Shaping a helical minibinder against cytochrome c4

The target is cytochrome c4 from Gammaproteobacteria, a member of a family of heme-bearing electron carriers. The sequence used, which may represent a single domain, is: MKRTIAWLSLFLLGTAWAGPSSEVAWTPETLRLVKGGDAVKGKELAAQCISCHGENGVASNPAWPSLAGQLPAYTFKQLRDYKTKHRQNPMMAGVAAGLSDQDMADLAAYYAGLPPPPAKAGAGAKDGEKLAVRGDNKRLIPACAACHGGHGEGKAVDMAALAGQNADYLKQTLRAFREGKRANDIYSRMRNIAKALSDKEIEALAAYYAGLTR

Its binding site combines short helical stretches with exposed loops, mixing nonpolar side chains with charged groups and accessible backbone. Against it lies a three-helix binder of 64 residues, whose starting sequence is: MEEEEEEIFKQIDKEAKILIKKYMEEGMDVNDITYEIYKKSGLPEEFKAILFSRVFDEVEKIFS

Here is the predicted structure of the unmutated complex.
């Protein structure tokens, strides 16, 4: 048995894809599990989620995420990462500990089918739009829209929808990536982007996406 | 100029479809496939985010 670091390195050749960021791998098998989620069973399971995430998946506490209309692969991944502690939050880890992979797929299907959250009143600051749409080549910041969609609708497989999300949640999440406190992004994808963002840019991007209609 | 970029992306889209199908048949993680395409692309850095978007569009077609 053995498993030496060298043997593991040879087996993984040039990547850290089995690395510590997450245990979720988007193989065809995992994609089929998520695609096969049962929204009716997910609705029953969601009864335990309502107090924080809202009866319709729209969270009224600005620090907590709305789940309505979110990509099912993204929701599944976050629940699994909470359960395996690749994403840290004691409350969500406790909730996720009691969920099977099928339960997570069913919840993800349920929330994906809900109407997305409405754009927040007074949000939509123009200051974030240029960075979101064009990025900044000199700082190696890609356009956020290239991964999160031109209207913040997200992209398969697990590129989160951002349109209408609570601005405080978006700011806290971007800061957590920047500081390495959230590190469940494969290849440091969001961490590398967030490290290049100033506090003002984080606030501007959060306001932009919170005010975006999809 | 924009027509030249469009032709480059059409060629990349064709190659991405082939590689995605091959790696999916091998049971690889979609993100690992996307990263391999990204590393091999040779595109200037300013176009690599567009490459990710195009590859994820192909993934979405498979997933839908």
């Amino acid at each position: 048995m053995k498993r030496t670091i060298a043997w593991l390195s040879l087996f993984l050749l040039g990547t850290a894809w089995a690395g510590p960021s997450s245990e979720v791998a988007w193989t065809p098998e995992t994609l089929r599990l998520v695609k096969g989620g049962d929204a009716v069973k997910g609705k029953e399971l969601a009864a335990q989620c309502i107090s924080c995430h809202g009866e319709n998946g729209v969270a009224s506490n600005p620090a907590w995420p709305s789940l309505a209309g979110q990509l099912p692969a993204y929701t599944f991944k976050q629940l699994r990462d909470y359960k395996t502690k690749h994403r840290q939050n004691p409350m969500m880890a406790g909730v996720a500990a009691g969920l099977s992979d099928q339960d997570m797929a069913d919840l993800a299907a349920y929330y994906a089918g809900l109407p997305p959250p409405p754009a927040k009143a007074g949000a939509g600051a123009k200051d974030g739009e240029k960075l979101a749409v064009r990025g900044d080549n000199k700082r190696l910041i890609p356009a956020c829209a290239a991964c999160h969609g031109g209207h913040g609708e997200g992209k398969a497989v697990d590129m989160a929808a951002l349109a209408g999300q609570n601005a405080d949640y978006l700011k806290q999440t971007l800061r957590a990536f920047r500081e390495g406190k959230r590190a469940n992004d494969i290849y440091s994808r969001m961490r590398n982007i967030a490290k290049a963002l100033s506090d003002k840019e984080i606030e501007a991007l959060a306001a932009y996406y919170a005010g975006l209609t999809r | 100029m924009e027509e030249e970029e469009e032709e480059i992306f059409k060629q990349i889209d064709k190659e991405a479809k082939i590689l995605i199908k091959k790696y999916m048949e091998e049971g690889m993680d979609v993100n690992d496939i996307t990263y391999e395409i990204y590393k091999k692309s040779g595109l200037p850095e300013e176009f690599k985010a567009i490459l990710f978007s195009r590859v994820f569009d192909e993934v979405e077609k498979i997933f839908s």

Every structure here is computed, and each judgement of binding derives from those models without experimental measurement. Each mutant is compared with the template, the best design up to that point.

The first mutant has leucine in place of the binder's Lys48, in the third helix, and is predicted to boost binding. Neither side chain makes steady contact with the target here, so any effect is probably indirect, perhaps through better packing of the helix. Nearby, the binder's Glu46, Ile50 and Ser53 gain contacts with the target's Leu140, Pro142 and Met159, respectively. Leu48 enters the template.

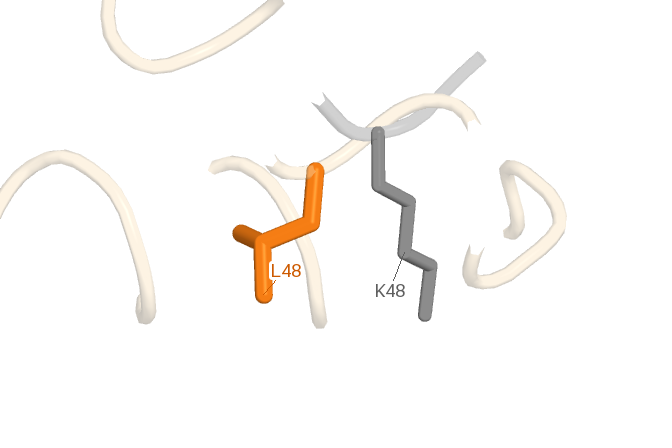
Leucine in place of Lys48, with the old binder laid onto the new pose and no target residue near enough to draw; close-ups show old side chains in gray, new ones in orange and target residues in blue. These views use one predicted model apiece and draw its polar contacts as dashes; some don't hold up in repeat predictions, and the text doesn't count them.

Tyrosines in place of both Phe52 and Phe63 are predicted to diminish binding sharply. In the template, these third-helix rings rest against the target, Phe52 on Tyr187 and Arg189, and Phe63 on Pro28, Leu31, Arg32 and Lys35. The mutant has no reliable bound model. An added hydroxyl may lack room or a partner at either site, and the template keeps both phenylalanines.

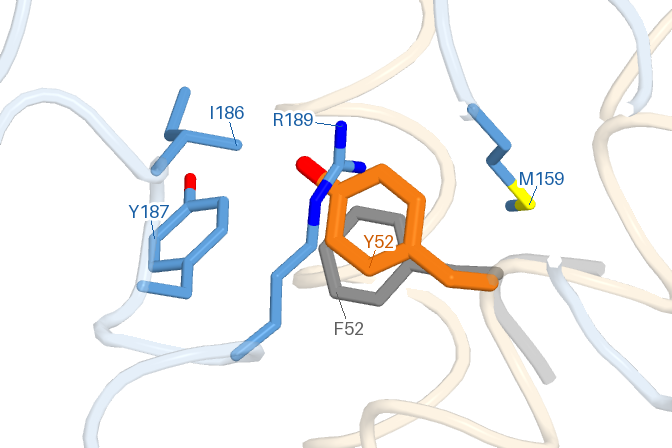
Tyrosine in place of Phe52, with the target's Met159, Ile186, Tyr187 and Arg189.

With leucine in place of Glu46 and tyrosine in place of Phe56, the prediction is a boost in binding. Glu46 lies against the target's Leu140, whereas leucine reaches its Ile141, Asn192 and Ile193, a largely nonpolar patch that plausibly suits a hydrocarbon better than a carboxylate. Tyr56 preserves the old ring's contacts with the target's Ala156, Val157 and Met159, and adds packing on Trp26 and a hydrogen bond to Arg189. Either replacement could be responsible, and both are carried forward.

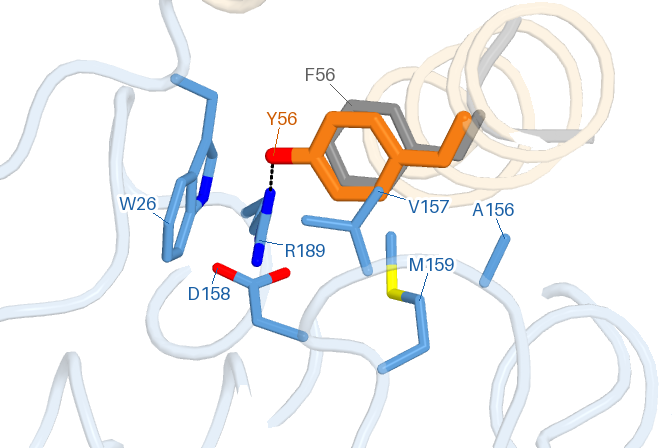
Tyrosine in place of Phe56, with the target's Trp26, Ala156, Val157, Asp158, Met159 and Arg189.

Glutamates in place of Asn31 and Ala49 are predicted to diminish binding greatly. Asn31, in the binder's second helix, packs against the target's Ile186, while Ala49, in the third, just grazes its Cys147, Met159, Arg189 and Ile193. The mutant cannot be placed with confidence. Burying a charge among mostly nonpolar neighbours may be costly at either position, and neither replacement is kept.

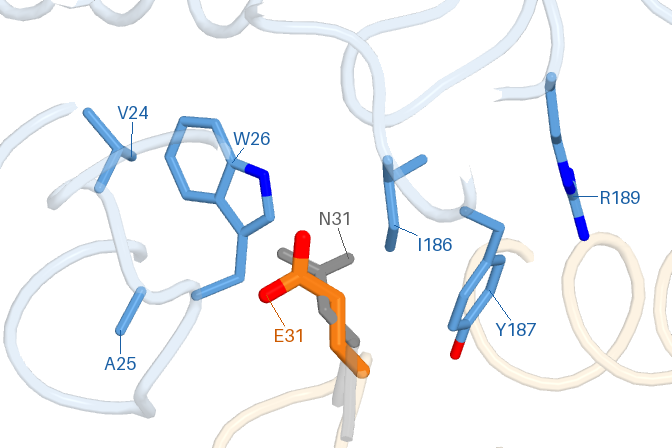
Glutamate in place of Asn31, with the target's Val24, Ala25, Trp26, Ile186, Tyr187 and Arg189.

Glutamine in place of Tyr35, together with leucine in place of Phe52, is predicted to diminish binding. Gln35, in the second helix, still meets the target's Tyr187, and Leu52 retains Tyr187 and Arg189 but no longer reaches Ile186. The binder's Asp32 also loses its hydrogen bond to Tyr187, although Asn31 gains one. Broad aromatic faces may cover this loop better, and the template retains both rings.

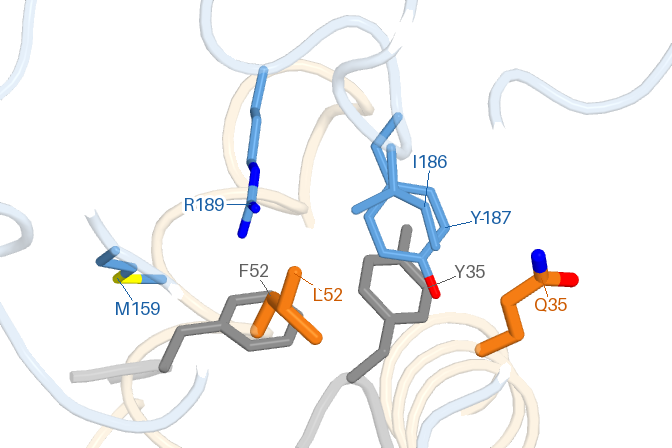
Leucine in place of Phe52 and glutamine in place of Tyr35, with the target's Met159, Ile186, Tyr187 and Arg189.

Serine in place of Glu2 and alanine in place of Phe47 leave predicted binding essentially unchanged. Position 2, in the first helix, has no steady target contact in either form. Alanine gives up the packing of Phe47 on the target's Leu140 and Pro142, though the binder's Leu46 now touches Leu140 and may compensate. The ring appears dispensable, but with no gain the template stands.

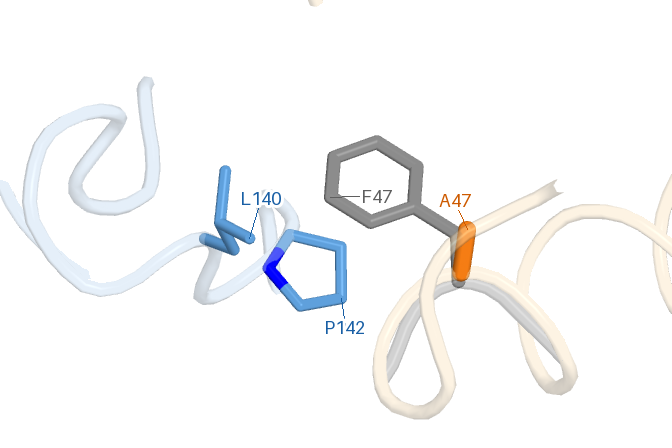
Alanine in place of Phe47, with the target's Leu140 and Pro142.

A mutant with tryptophan in place of Glu45 and glutamate in place of Phe63 is predicted to diminish binding severely. Glu45, early in the third helix, hydrogen-bonds to the target's Asn192, and Phe63 covers the target helix around Leu31. No dependable pose emerges. The indole may be too bulky, or the carboxylate a poor substitute for a packed ring, and the pair is discarded.

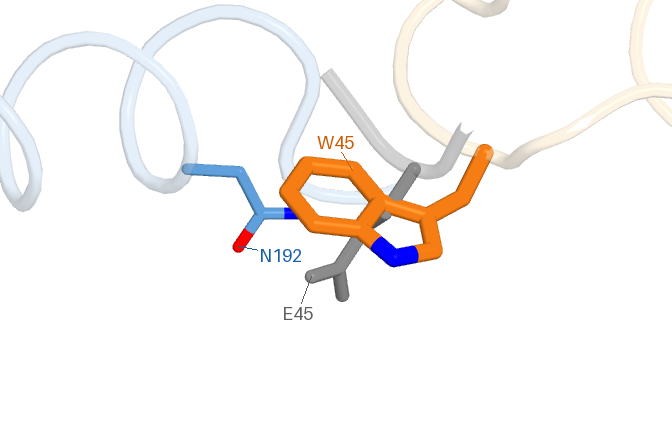
Tryptophan in place of Glu45, with the mutant laid onto the earlier design's pose beside the target's Asn192.

For glutamates in place of Asp32 and Ala49, the models predict greatly diminished binding. They yield no trustworthy complex. Lengthening Asp32 could disturb its hydrogen bond to the target's Tyr187, but Glu49 is common to this and an earlier mutant with the same fate. That suggests the space beside the target's Met159 and Ile193 excludes a long, charged side chain, although Glu49 is never tested alone. The template is unaltered.

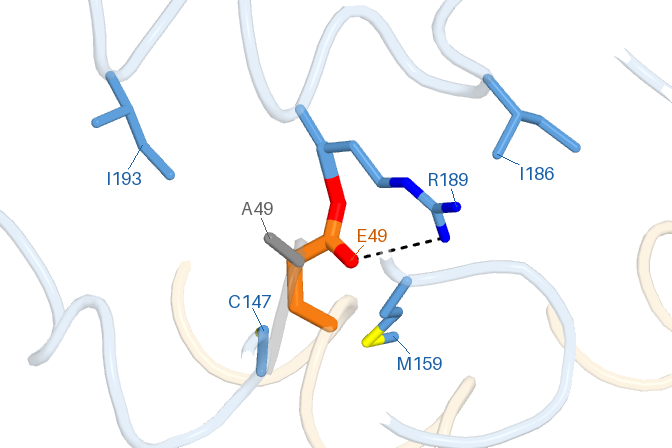
Glutamate in place of Ala49, with the target's Cys147, Met159, Ile186, Arg189 and Ile193.

Phenylalanine in place of Leu48, paired with isoleucine in place of Glu60, is predicted to diminish binding substantially. In the current template Leu48 touches the target's Tyr187, as does the new ring. Glu60, late in the third helix, packs on the target's Ala156 and Val157 and hydrogen-bonds to the Val157 backbone; isoleucine cannot make that bond and only brushes the two residues. The binder also shifts, losing contacts near the start of this helix. Either replacement could cause the movement, and neither is adopted.

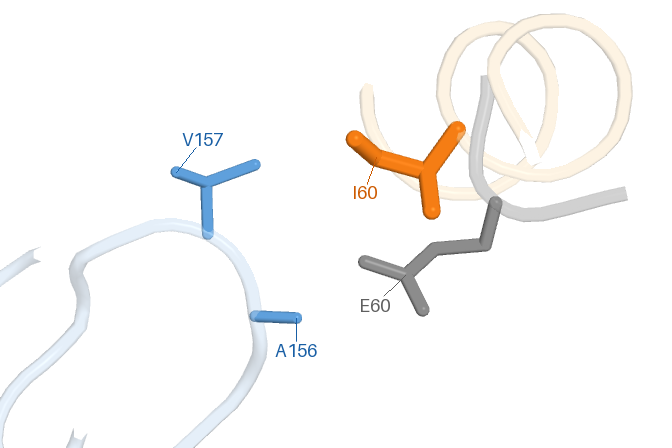
Isoleucine in place of Glu60, with the old binder laid onto the new pose beside the target's Ala156 and Val157.

Asparagine in place of the terminal Ser64 makes no appreciable difference to predicted binding. Serine makes only glancing contact with the target's Lys35, while asparagine hydrogen-bonds to it, but the binder's Phe63 loses its packing on that lysine. The two effects may cancel, and an exposed hydrogen bond at a chain end is often worth little. Serine stays.

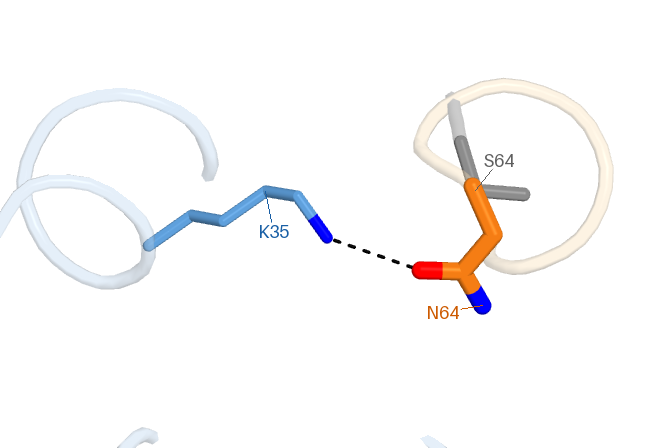
Asparagine in place of Ser64, with the target's Lys35.

Binding is predicted to diminish markedly with methionine in place of Ile50 and arginine in place of Glu60. Isoleucine sits against the target's Pro142 and Ala146, whereas the more flexible methionine scarcely reaches Ala146. Arginine still touches the target's Ala156 but loses both the packing and the hydrogen bond at Val157, consistent with its inability to accept a bond from a backbone amide. The two costs cannot be separated, and the template is retained.

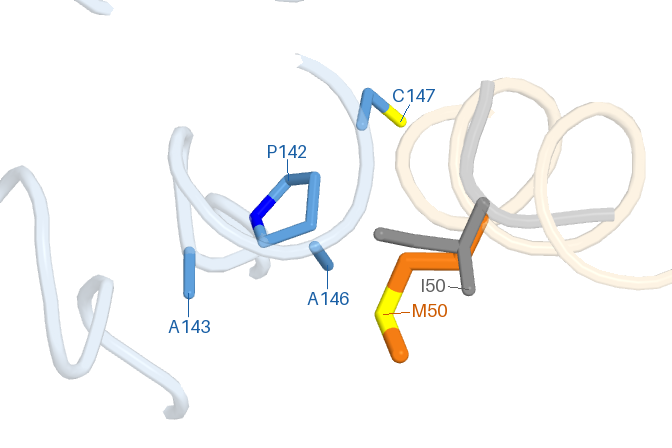
Methionine in place of Ile50, with the target's Pro142, Ala143, Ala146 and Cys147.

Leucines in place of Glu45 and Phe47 neither boost nor diminish predicted binding noticeably. Leu45 packs on the target's Asn192 without the hydrogen bond, and Leu47 keeps Pro142 while releasing Leu140. Both positions seem tolerant. The bond from the binder's Glu60 to the target's Val157 also disappears here, so its loss alone is unlikely to explain the results at position 60. The template does not change.

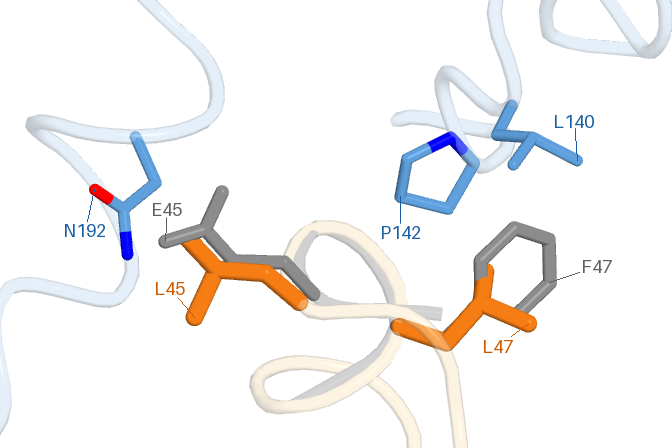
Leucines in place of Phe47 and Glu45, with the target's Leu140, Pro142 and Asn192.

Leucine in place of Ser53 is by itself predicted to diminish binding drastically. The serine, midway along the third helix, hydrogen-bonds to the backbone of the target's Ala146 and lies against Cys147. With leucine, no convincing bound arrangement is found. The likely reason is that a larger side chain without a hydroxyl both crowds this close approach and leaves the backbone unpartnered. Ser53 remains.

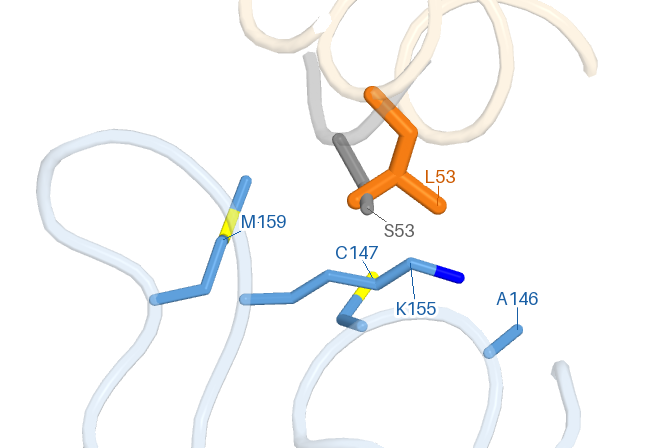
Leucine in place of Ser53, with the target's Ala146, Cys147, Lys155 and Met159.

Tryptophan in place of Val59 is predicted to diminish binding by a wide margin. This third-helix valine hardly touches the target's Leu31, while the indole packs on both Pro28 and Leu31. However, the binder's Glu60 loses contacts with the target's Ala156 and Val157, and Phe47 leaves Pro142. These losses do not fully explain so large an effect, though the bulky ring may wedge the helix out of its preferred fit. Valine is kept.

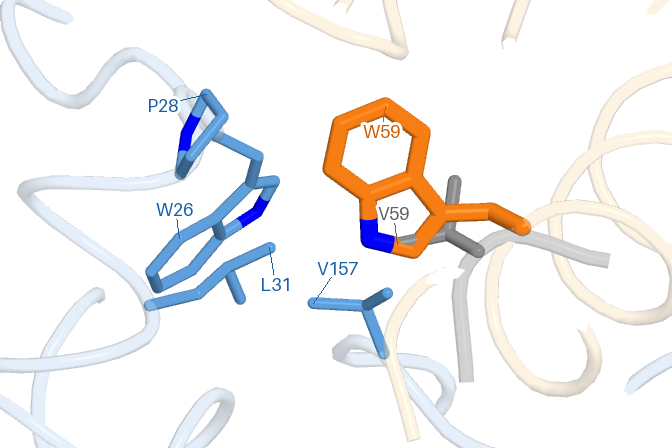
Tryptophan in place of Val59, with the target's Trp26, Pro28, Leu31 and Val157.

With asparagine in place of Tyr56, predicted binding diminishes. Asparagine touches the target's Ala156 and hydrogen-bonds to its backbone, but forfeits the packing on Trp26, Val157 and Met159 and the bond to Arg189. This single replacement supports the value of a large ring here, without showing how much the hydroxyl adds. Tyr56 stays in the template.

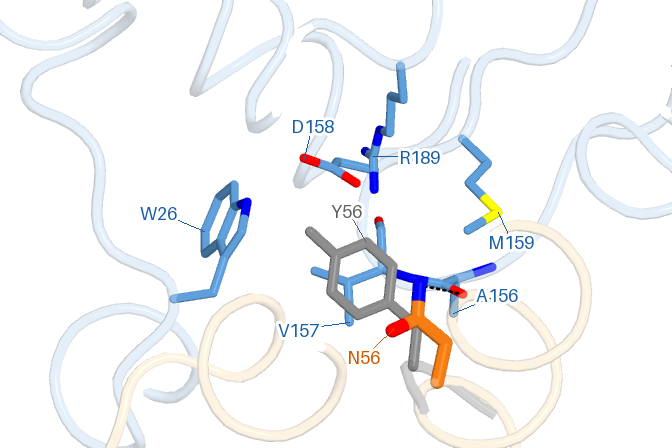
Asparagine in place of Tyr56, with the target's Trp26, Ala156, Val157, Asp158, Met159 and Arg189.

Glutamate in place of Leu19 and phenylalanine in place of Met24, both in the first helix, are predicted to boost binding. Position 19 has no steady target contact before or after. Methionine only skims the target's Pro28, whereas phenylalanine packs on Thr27, Pro28 and Leu31. The wider nonpolar contact is a plausible cause, although Glu19 may contribute through the binder's own stability. Both join the template.

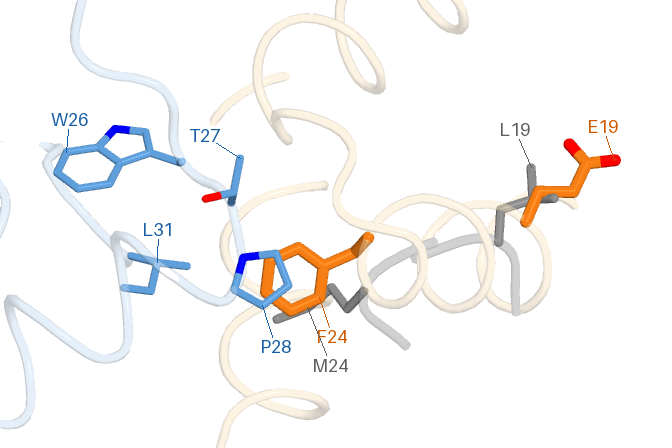
Phenylalanine in place of Met24 and glutamate in place of Leu19, with the target's Trp26, Thr27, Pro28 and Leu31.

This mutant is the best design overall, carrying Glu19, Phe24, Leu46, Leu48 and Tyr56. Its interface is modelled with confidence, and its predicted binding far exceeds that of the starting design. Its sequence is: MEEEEEEIFKQIDKEAKIEIKKYFEEGMDVNDITYEIYKKSGLPELFLAILFSRVYDEVEKIFS

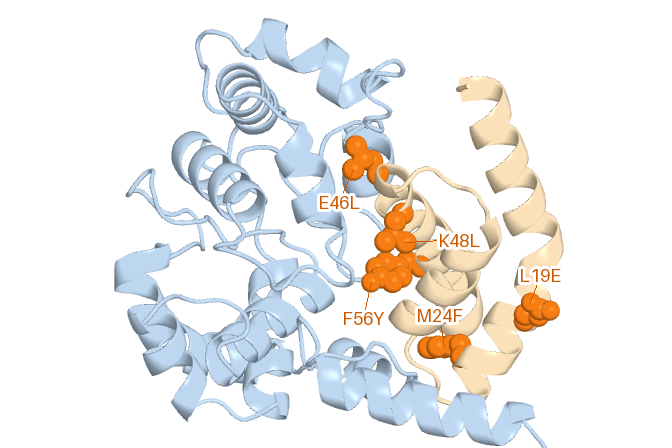
The final complex, with the target in pale blue, the binder in pale orange and side chains that differ from the start as orange spheres.

Taken together, the predictions favor a binder whose third helix carries most of the interface. They favor a large aromatic at binder position 56, between the target's Trp26 and Met159, and a small hydrogen-bonding serine at 53, against the target's Ala146 backbone. With less certainty, because the evidence comes from paired replacements, they favor aliphatic residues at 46 and 50 for the target's Ile141, Pro142 and Ile193, rings at 35 and 52 for its Tyr187 loop, phenylalanines at 24 and 63 around its Pro28 and Leu31, alanine at 49 and glutamate at 60. Leucine is preferred to lysine at 48. Binder Asp29 and Val30 hydrogen-bond to the target's Trp26 backbone, and Asp57 pairs with its Lys155, though none of the three is varied. Binder positions 2, 45, 47 and 64 allow some latitude. The models argue against added bulk at 53 or 59, a short polar residue at 56 and, probably, a charge at 49.